# Reading a minibinder interface with HARBI1

A phenylalanine sits at one end of a helical stretch rich in valine and leucine on the putative nuclease HARBI1 from *Pogonophryne albipinna*. What does such a surface ask of a 65-residue helical minibinder?

The target sequence: MGVHRTTVGEVVTAVSDALARLLDHFVTFPTDGQIAKVKQKFFLLGDMPNTIGVIDCTHVHIQAPRQREWEYVNRKGRHSINVQLVGDADLAITNCVVRWPGSVHDACIFRESRLFTEFQTNRPDGVILADSAYPLLPWVMTPFPTANTPSQMRYNNAHGRTRSMPNNTDLYCATQYRCPSQSPPL

The starting binder: MTLEETFQAIKKLLDEEPTPEGEYEAEDMLIEGWEENKDKGYTNAQFPMMIARIMALVEQKALNQ

The predicted pose of the binder on its target:
């Protein structure tokens, strides 16, 4: 079940193509030589082993579009583009999907993403942490909905600490925050 | 120029020159903004998210045609 980002006949501009290529330049997943260090940093932060990334989505506000406005209304009643992000322990973005209307659920974006296709075909050496809205996969770890045993409680606690490292707010704050060494925000 | 100032300049350019020429100039501004800021200690999240914001703006404008 997918929601089309664009209508048939809509023209992709040269700027959209250039931006996508530039985004691919900055946003690269860790190489095999880097993976062990990434896992160590996540483990030191939140006691979750074998972690290579944290996935979540964030909404980028837009003004109400004249066409297909209802597709862009998110669960909070605001107009947005829903953006998938994967981050590492240093707050670097290692995967980013920017094309889905704000009404589209995170799991749908995930299942339609190139990341999903690649990792289903070539399983990564590690796991990505996600909230319970995401599918549980051999390479995607979600919290127990109800932690009934001490080991489940320890798991959920480590999962939450690792996903909030320094916390999800810091990952999303990078979208809105200017570098403090430049000048105060206006 | 800060990253936010770069974003606002690109937004203004796309608002004023929604043509292929304006789009190429916006690309040039983005590349120059990156070159000026890549060594200043910005996090690896700030620049990709500026790109994502510009992409969202372009989608918004396409929907308002």
């Amino acid at each position: 079940m997918g929601v089309h980002r664009t209508t048939v006949g809509e023209v992709v501009t040269a700027v959209s193509d250039a931006l996508a290529r530039l985004l691919d330049h900055f946003v690269t997943f860790p190489t095999d030589g880097q993976i062990a260090k990434v896992k160590q940093k996540f483990f030191l932060l939140g006691d979750m082993p074998n972690t290579i990334g944290v996935i979540d989505c964030t909404h980028v506000h837009i003004q109400a579009p004249r066409q297909r406005e209802w597709e862009y209304v998110n669960r909070k009643g605001r107009h947005s583009i829903n953006v998938q992000l994967v981050g590492d322990a240093d707050l670097a973005i290692t995967n980013c999907v920017v094309r889905w209307p704000g009404s589209v659920h995170d799991a749908c974006i995930f299942r339609e993403s190139r990341l999903f296709t690649e990792f289903q075909t070539n399983r990564p050496d590690g796991v990505i942490l996600a909230d319970s809205a995401y599918p549980l996969l051999p390479w995607v770890m979600t919290p127990f909905p109800t932690a009934n045993t001490p080991s489940q409680m320890r798991y959920n606690n480590a999962h939450g600490r690792t996903r909030s490292m320094p916390n999800n707010t810091d990952l999303y704050c990078a979208t809105q925050y200017r570098c403090p060494s430049q000048s105060p925000p206006l | 120029m800060t990253l936010e100032e770069t974003f606002q300049a690109i937004k203004k350019l796309l608002d004023e020159e929604p043509t292929p020429e304006g789009e190429y100039e916006a690309e040039d501004m983005l590349i120059e903004g990156w070159e000026e800021n890549k060594d200043k200690g910005y996090t690896n999240a700030q620049f990709p998210m500026m790109i994502a914001r510009i992409m969202a703006l372009v989608e918004q404008k396409a929907l308002n045609q």

Every structure here, and the effect of every change, is computed rather than measured.

## p.Asn64Arg

Binder Asn64, in helix 3, forms backbone-mediated hydrogen bonds with target Arg66. Is p.Asn64Arg predicted to help or hurt?

Neither, so the starting design remains the running best. Arginine hydrogen-bonds to target Gln63 and the Ala64 backbone, but brings its positive charge near Arg66, which may offset those gains.

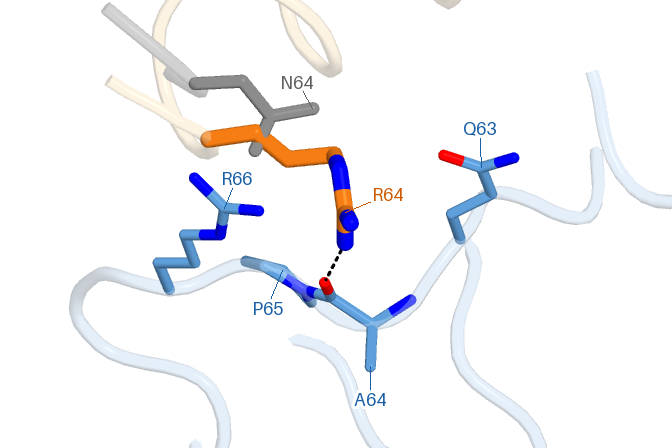
The p.Asn64Arg change, with the old side chain gray, the new one orange, and target Gln63, Ala64 and Arg66 blue. Here and below, any dashes link polar atoms that lie close in one sampled model; the text counts only contacts that most of the models share.

## p.Leu63Lys

Binder Leu63, in helix 3, rests against target Pro65 and Tyr72 while its backbone hydrogen-bonds to Gln67. Is the p.Leu63Lys mutant a stronger binder?

No, it is predicted to be far weaker and is dropped. Its placement is too uncertain to read contacts from, but a charge plausibly suits those rings poorly.

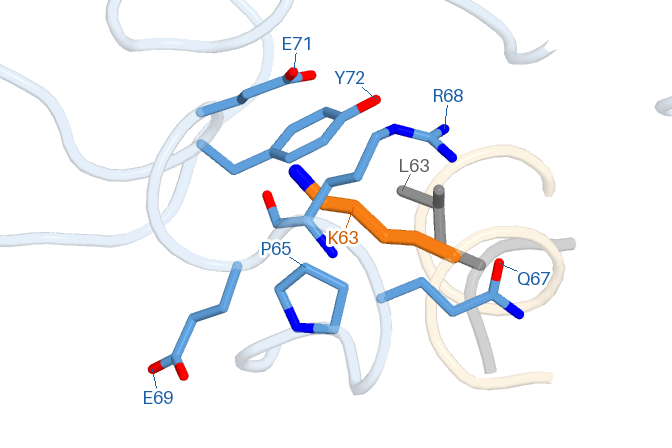
The p.Leu63Lys mutant laid onto the earlier pose, beside target Pro65, Gln67 and Tyr72.

## p.Glu23Leu

Binder Glu23, in helix 2, lies against target Val15. Is predicted binding worse or better with p.Glu23Leu?

Far better, and this mutant becomes the running best. Leucine settles against target Val11 and Val12. Burying a carboxylate means stripping away its water, so a nonpolar side chain probably covers these valines at much lower cost.

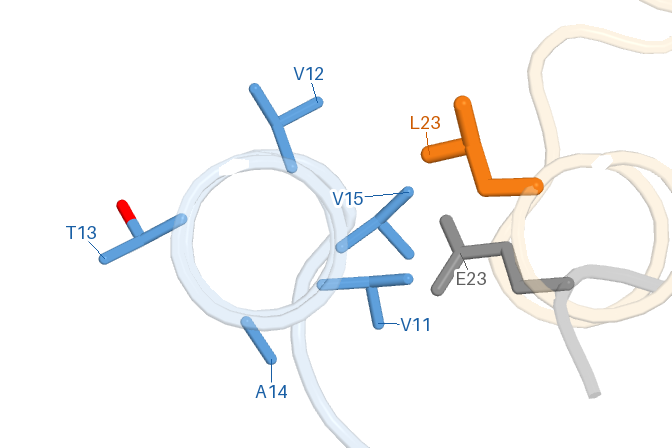
The p.Glu23Leu change beside target Val11, Val12 and Val15.

## p.Ala45Leu

Binder Ala45, at the start of helix 3, touches target Ile93. Does p.Ala45Leu help or hurt?

It hurts predicted binding, so alanine stays. Leucine reaches target Leu91 and Leu171 as well as Ile93, but distant binder Pro20 loses target Val8. The extra bulk may shift how the binder sits.

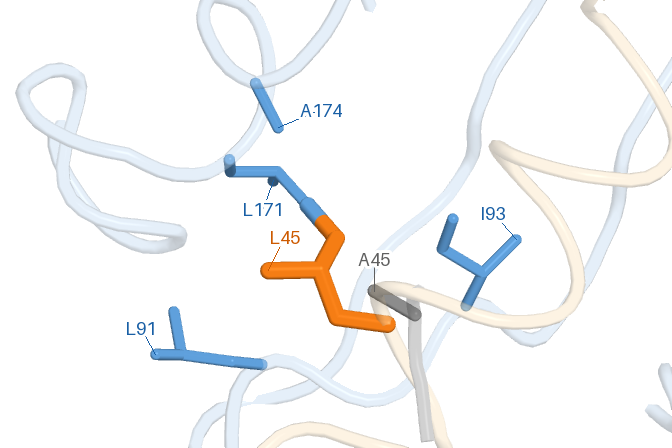
The p.Ala45Leu change among target Leu91, Ile93 and Leu171.

## p.Ala52Ile

Binder Ala52, in helix 3, only grazes target Cys96 and Val98. Is the p.Ala52Ile mutant expected to be a stronger binder?

Yes, stronger, and the change joins the running best. Isoleucine meets target Leu23, Val83 and Val98, apparently filling hydrophobic space that a methyl group leaves empty.

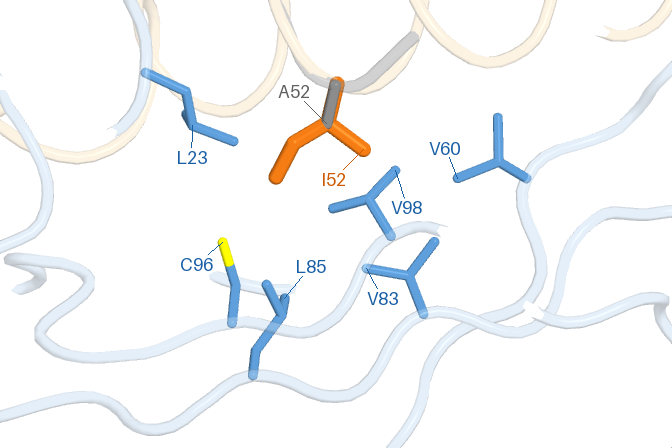
The p.Ala52Ile change among target Leu23, Val83 and Val98.

## p.Ile51Ala

Binder Ile51, in helix 3, nestles among target Leu19, Leu22, Leu23 and Phe26. Is binding worse or better with p.Ile51Ala?

Far worse in the prediction, so isoleucine stays. Alanine keeps only a faint contact with target Leu23, probably leaving a hollow in the interface. Binder Glu4 and Phe7 also lose target Tyr177.

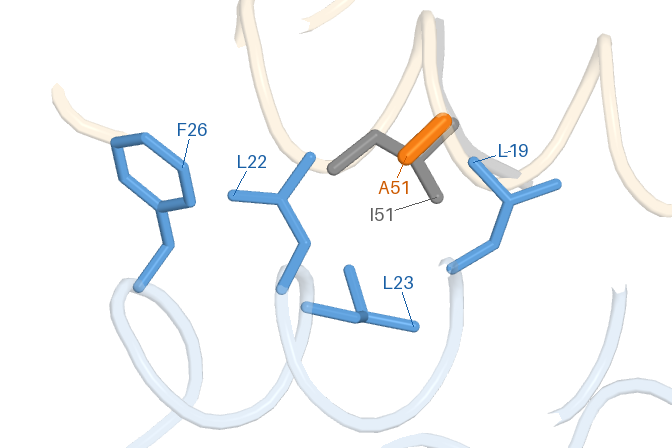
The p.Ile51Ala change facing target Leu19, Leu22, Leu23 and Phe26.

## p.Tyr24Ile

Binder Tyr24, in helix 2, covers target Val11 and Val15. Does p.Tyr24Ile help or hurt modelled binding?

Neither, and tyrosine is retained. Isoleucine merely brushes target Val15, suggesting that the ring's contacts contribute little.

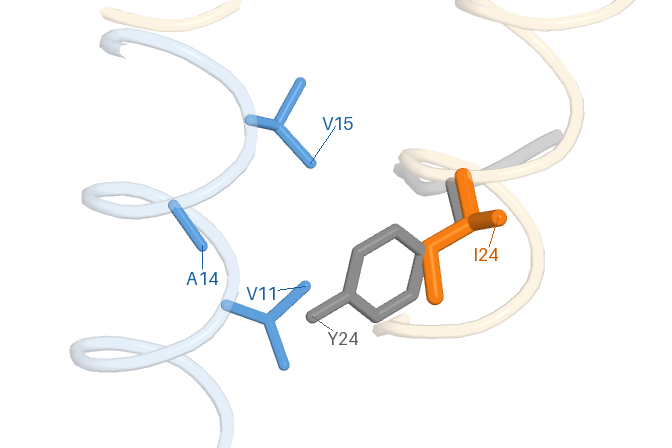
The p.Tyr24Ile change near target Val11, Ala14 and Val15.

## p.Ala45Leu in the Ile52 background

Binder Ala45 now touches target Ile93 and shares a backbone hydrogen bond with Leu91. Is the p.Ala45Leu mutant a stronger binder in this setting?

No, it is again predicted to be weaker and is set aside. Leucine contacts target Leu91, Ile93 and Asp170, while binder Glu4 loses its backbone bond to target Tyr177. In both backgrounds, added bulk seems to cost a contact elsewhere.

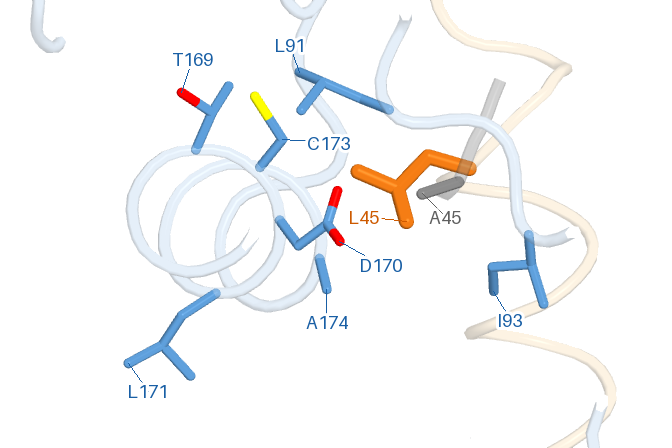
The p.Ala45Leu change beside target Leu91, Ile93 and Asp170.

## p.Arg53Gln

Binder Arg53, in helix 3, lies along target Val60 and Tyr177, hydrogen-bonding to the latter. Is computed binding worse or better with p.Arg53Gln?

Neither; it is about unchanged, and arginine stays. Glutamine hardly reaches target Val60 and gives up Tyr177, so arginine's interactions appear dispensable.

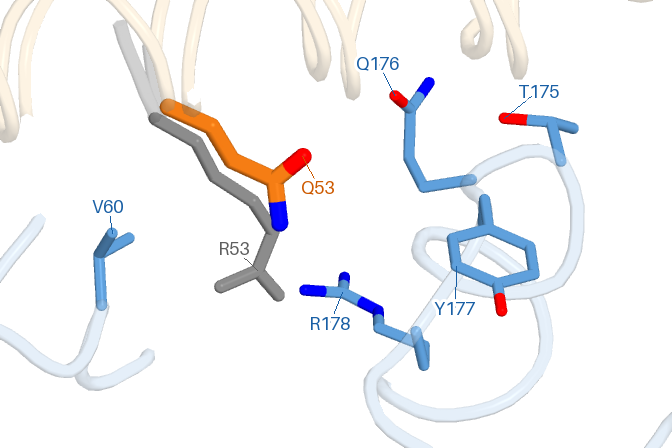
The p.Arg53Gln change near target Val60 and Tyr177.

## p.Lys40Pro

Binder Lys40, in the loop before helix 3, skims target Cys179 and Ser181. Is p.Lys40Pro expected to help or hurt?

It hurts, and is not kept. Proline has no consistent target contact, and binder Glu4 and Phe7 lose target Tyr177. Because proline restricts the backbone, a reshaped loop may be responsible.

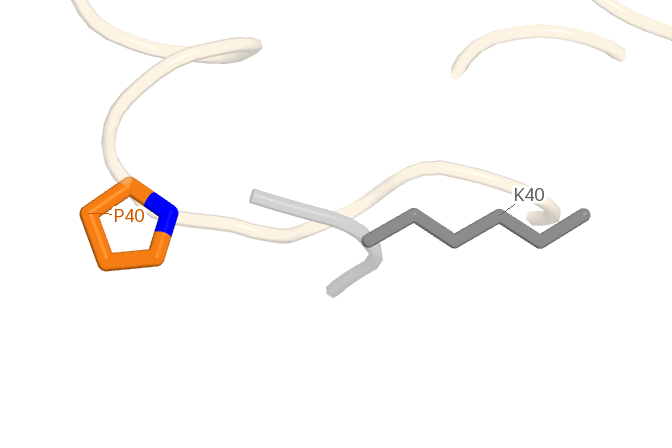
The p.Lys40Pro change, with the old binder laid onto the new pose and no target residue close enough to draw.

## p.Lys61Val

Binder Lys61, in helix 3, makes no lasting contact with the target. Is the p.Lys61Val mutant a stronger binder?

Yes, it is predicted to be far stronger and becomes the running best. Valine lightly touches target Val8 and Val12, and binder Val58 now meets Val12 too. Removing a charge may let the helix settle against this nonpolar patch, though such modest contacts do not fully explain the gain.

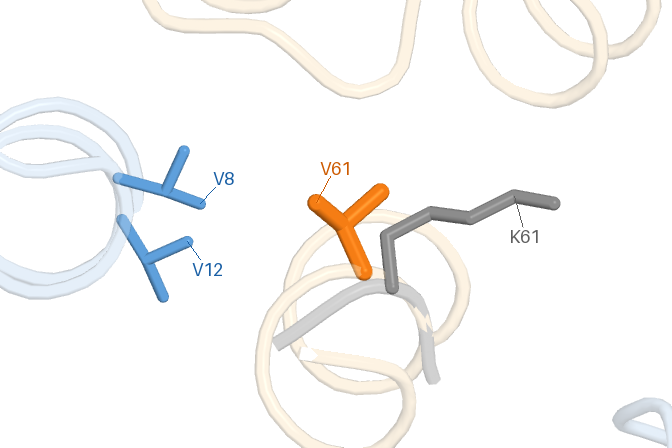
The p.Lys61Val change beside target Val8 and Val12.

## p.Gln46Lys

Binder Gln46, early in helix 3, hydrogen-bonds to the backbone of target Arg178. Does p.Gln46Lys help or hurt predicted binding?

Neither, so glutamine remains. Lysine finds no stable partner, and some packing around target Tyr177 and Cys179 disappears. A new hydrogen bond from binder Asn44 to the target's Asp90 backbone may compensate.

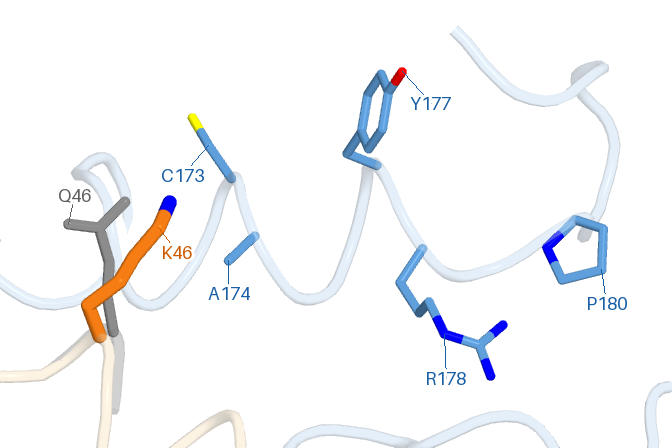
The p.Gln46Lys change near target Tyr177 and Arg178.

## p.Ile51Val

Binder Ile51 still sits among target Leu19, Leu22, Leu23 and Phe26. Is the p.Ile51Val mutant a stronger binder?

No, it is predicted to bind about as well, and isoleucine stays. Valine holds on to target Leu19 and Leu23. Unlike alanine, it presumably keeps enough branched bulk to occupy the site.

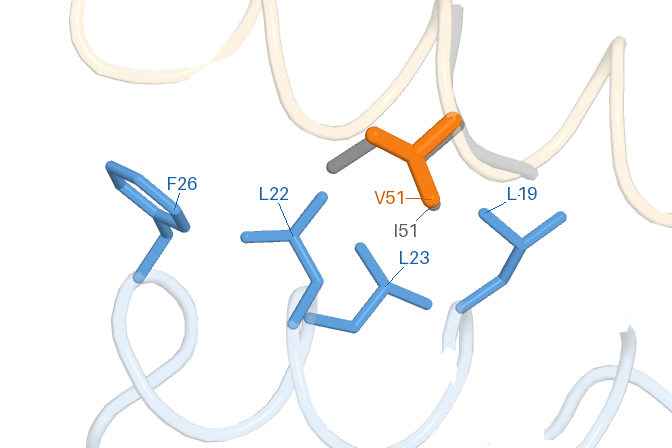
The p.Ile51Val change facing target Leu19, Leu22, Leu23 and Phe26.

## p.Asn64Gln

Binder Asn64 still hydrogen-bonds with target Arg66. Is modelled binding worse or better with p.Asn64Gln?

Neither, and the running best stands. Glutamine bonds to the backbone of target Ala64 instead. As with arginine, this loop seems to accept alternative polar contacts without rewarding them.

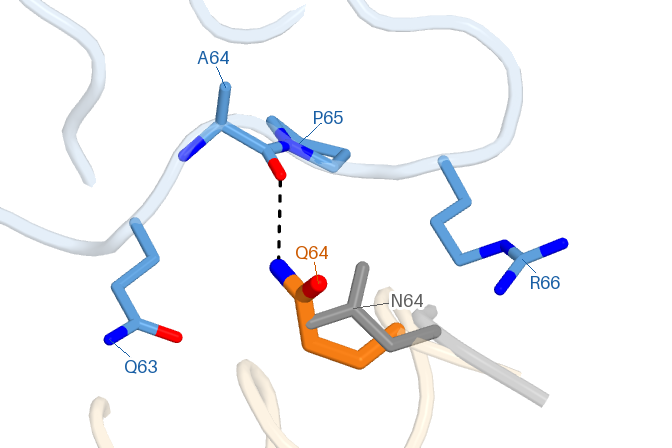
The p.Asn64Gln change beside target Gln63, Ala64 and Arg66.

## p.Glu32Asp

Binder Glu32, in helix 2, has no regular partner on the target. Is p.Glu32Asp predicted to help or hurt?

Neither, so glutamate is kept. Aspartate also stays clear of the target and carries the same charge, which probably explains the indifference.

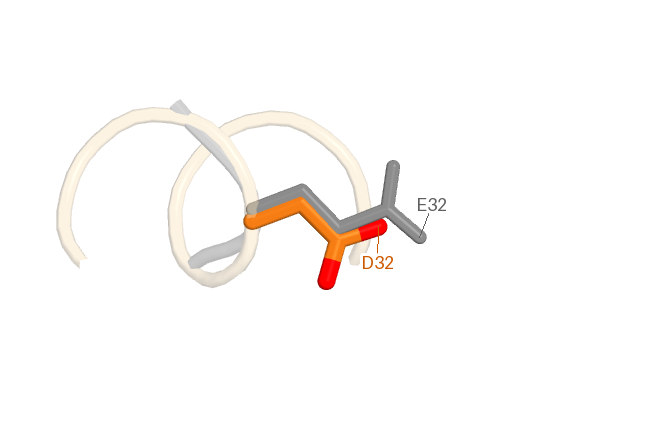
The p.Glu32Asp change, with no target residue near enough to draw.

## p.Leu23Val

Binder Leu23 leans on target Val11 and Val12. Is the p.Leu23Val mutant a stronger binder?

No, its expected binding is about the same, and leucine stays. Valine touches target Val11, Val12 and Val15. Given how glutamate fares, nonpolar character seems to matter more here than exact size.

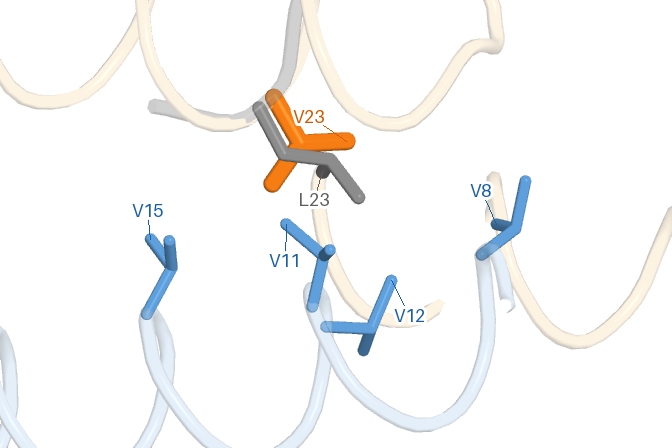
The p.Leu23Val change beside target Val11, Val12 and Val15.

## What this target wants

The best design overall carries p.Glu23Leu + p.Ala52Ile + p.Lys61Val. It is predicted to bind far better than the start, with a confidently modelled interface.

Its sequence: MTLEETFQAIKKLLDEEPTPEGLYEAEDMLIEGWEENKDKGYTNAQFPMMIIRIMALVEQVALNQ

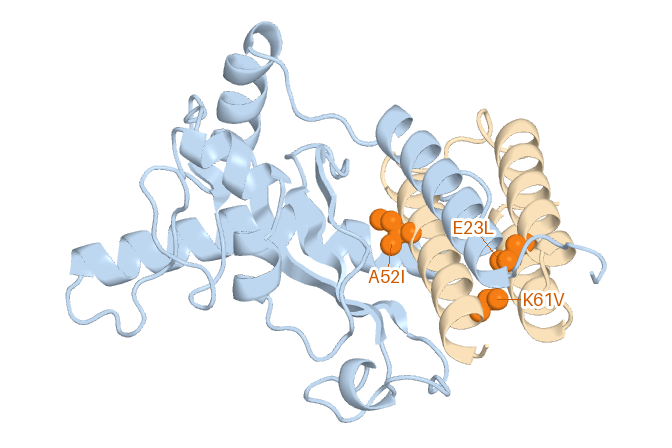
The whole final complex, with the target pale blue, the binder pale orange and side chains that differ from the start as orange spheres.

The predictions favor a hydrophobic face centred on binder helix 3. Position 51 suits isoleucine or valine against target Leu19 and Leu23, position 52 prefers isoleucine to alanine beside target Val83 and Val98, and position 63 favors leucine against target Pro65 and Tyr72. Along the target's valine-rich helix, they favor leucine or valine at binder position 23 and valine at 61.

Binder positions 24, 32, 46, 53 and 64 tolerate the alternatives tried. The predictions argue against glutamate at 23, lysine at 61 or 63, shrinking 51 to alanine, enlarging Ala45 to leucine, and proline at loop position 40.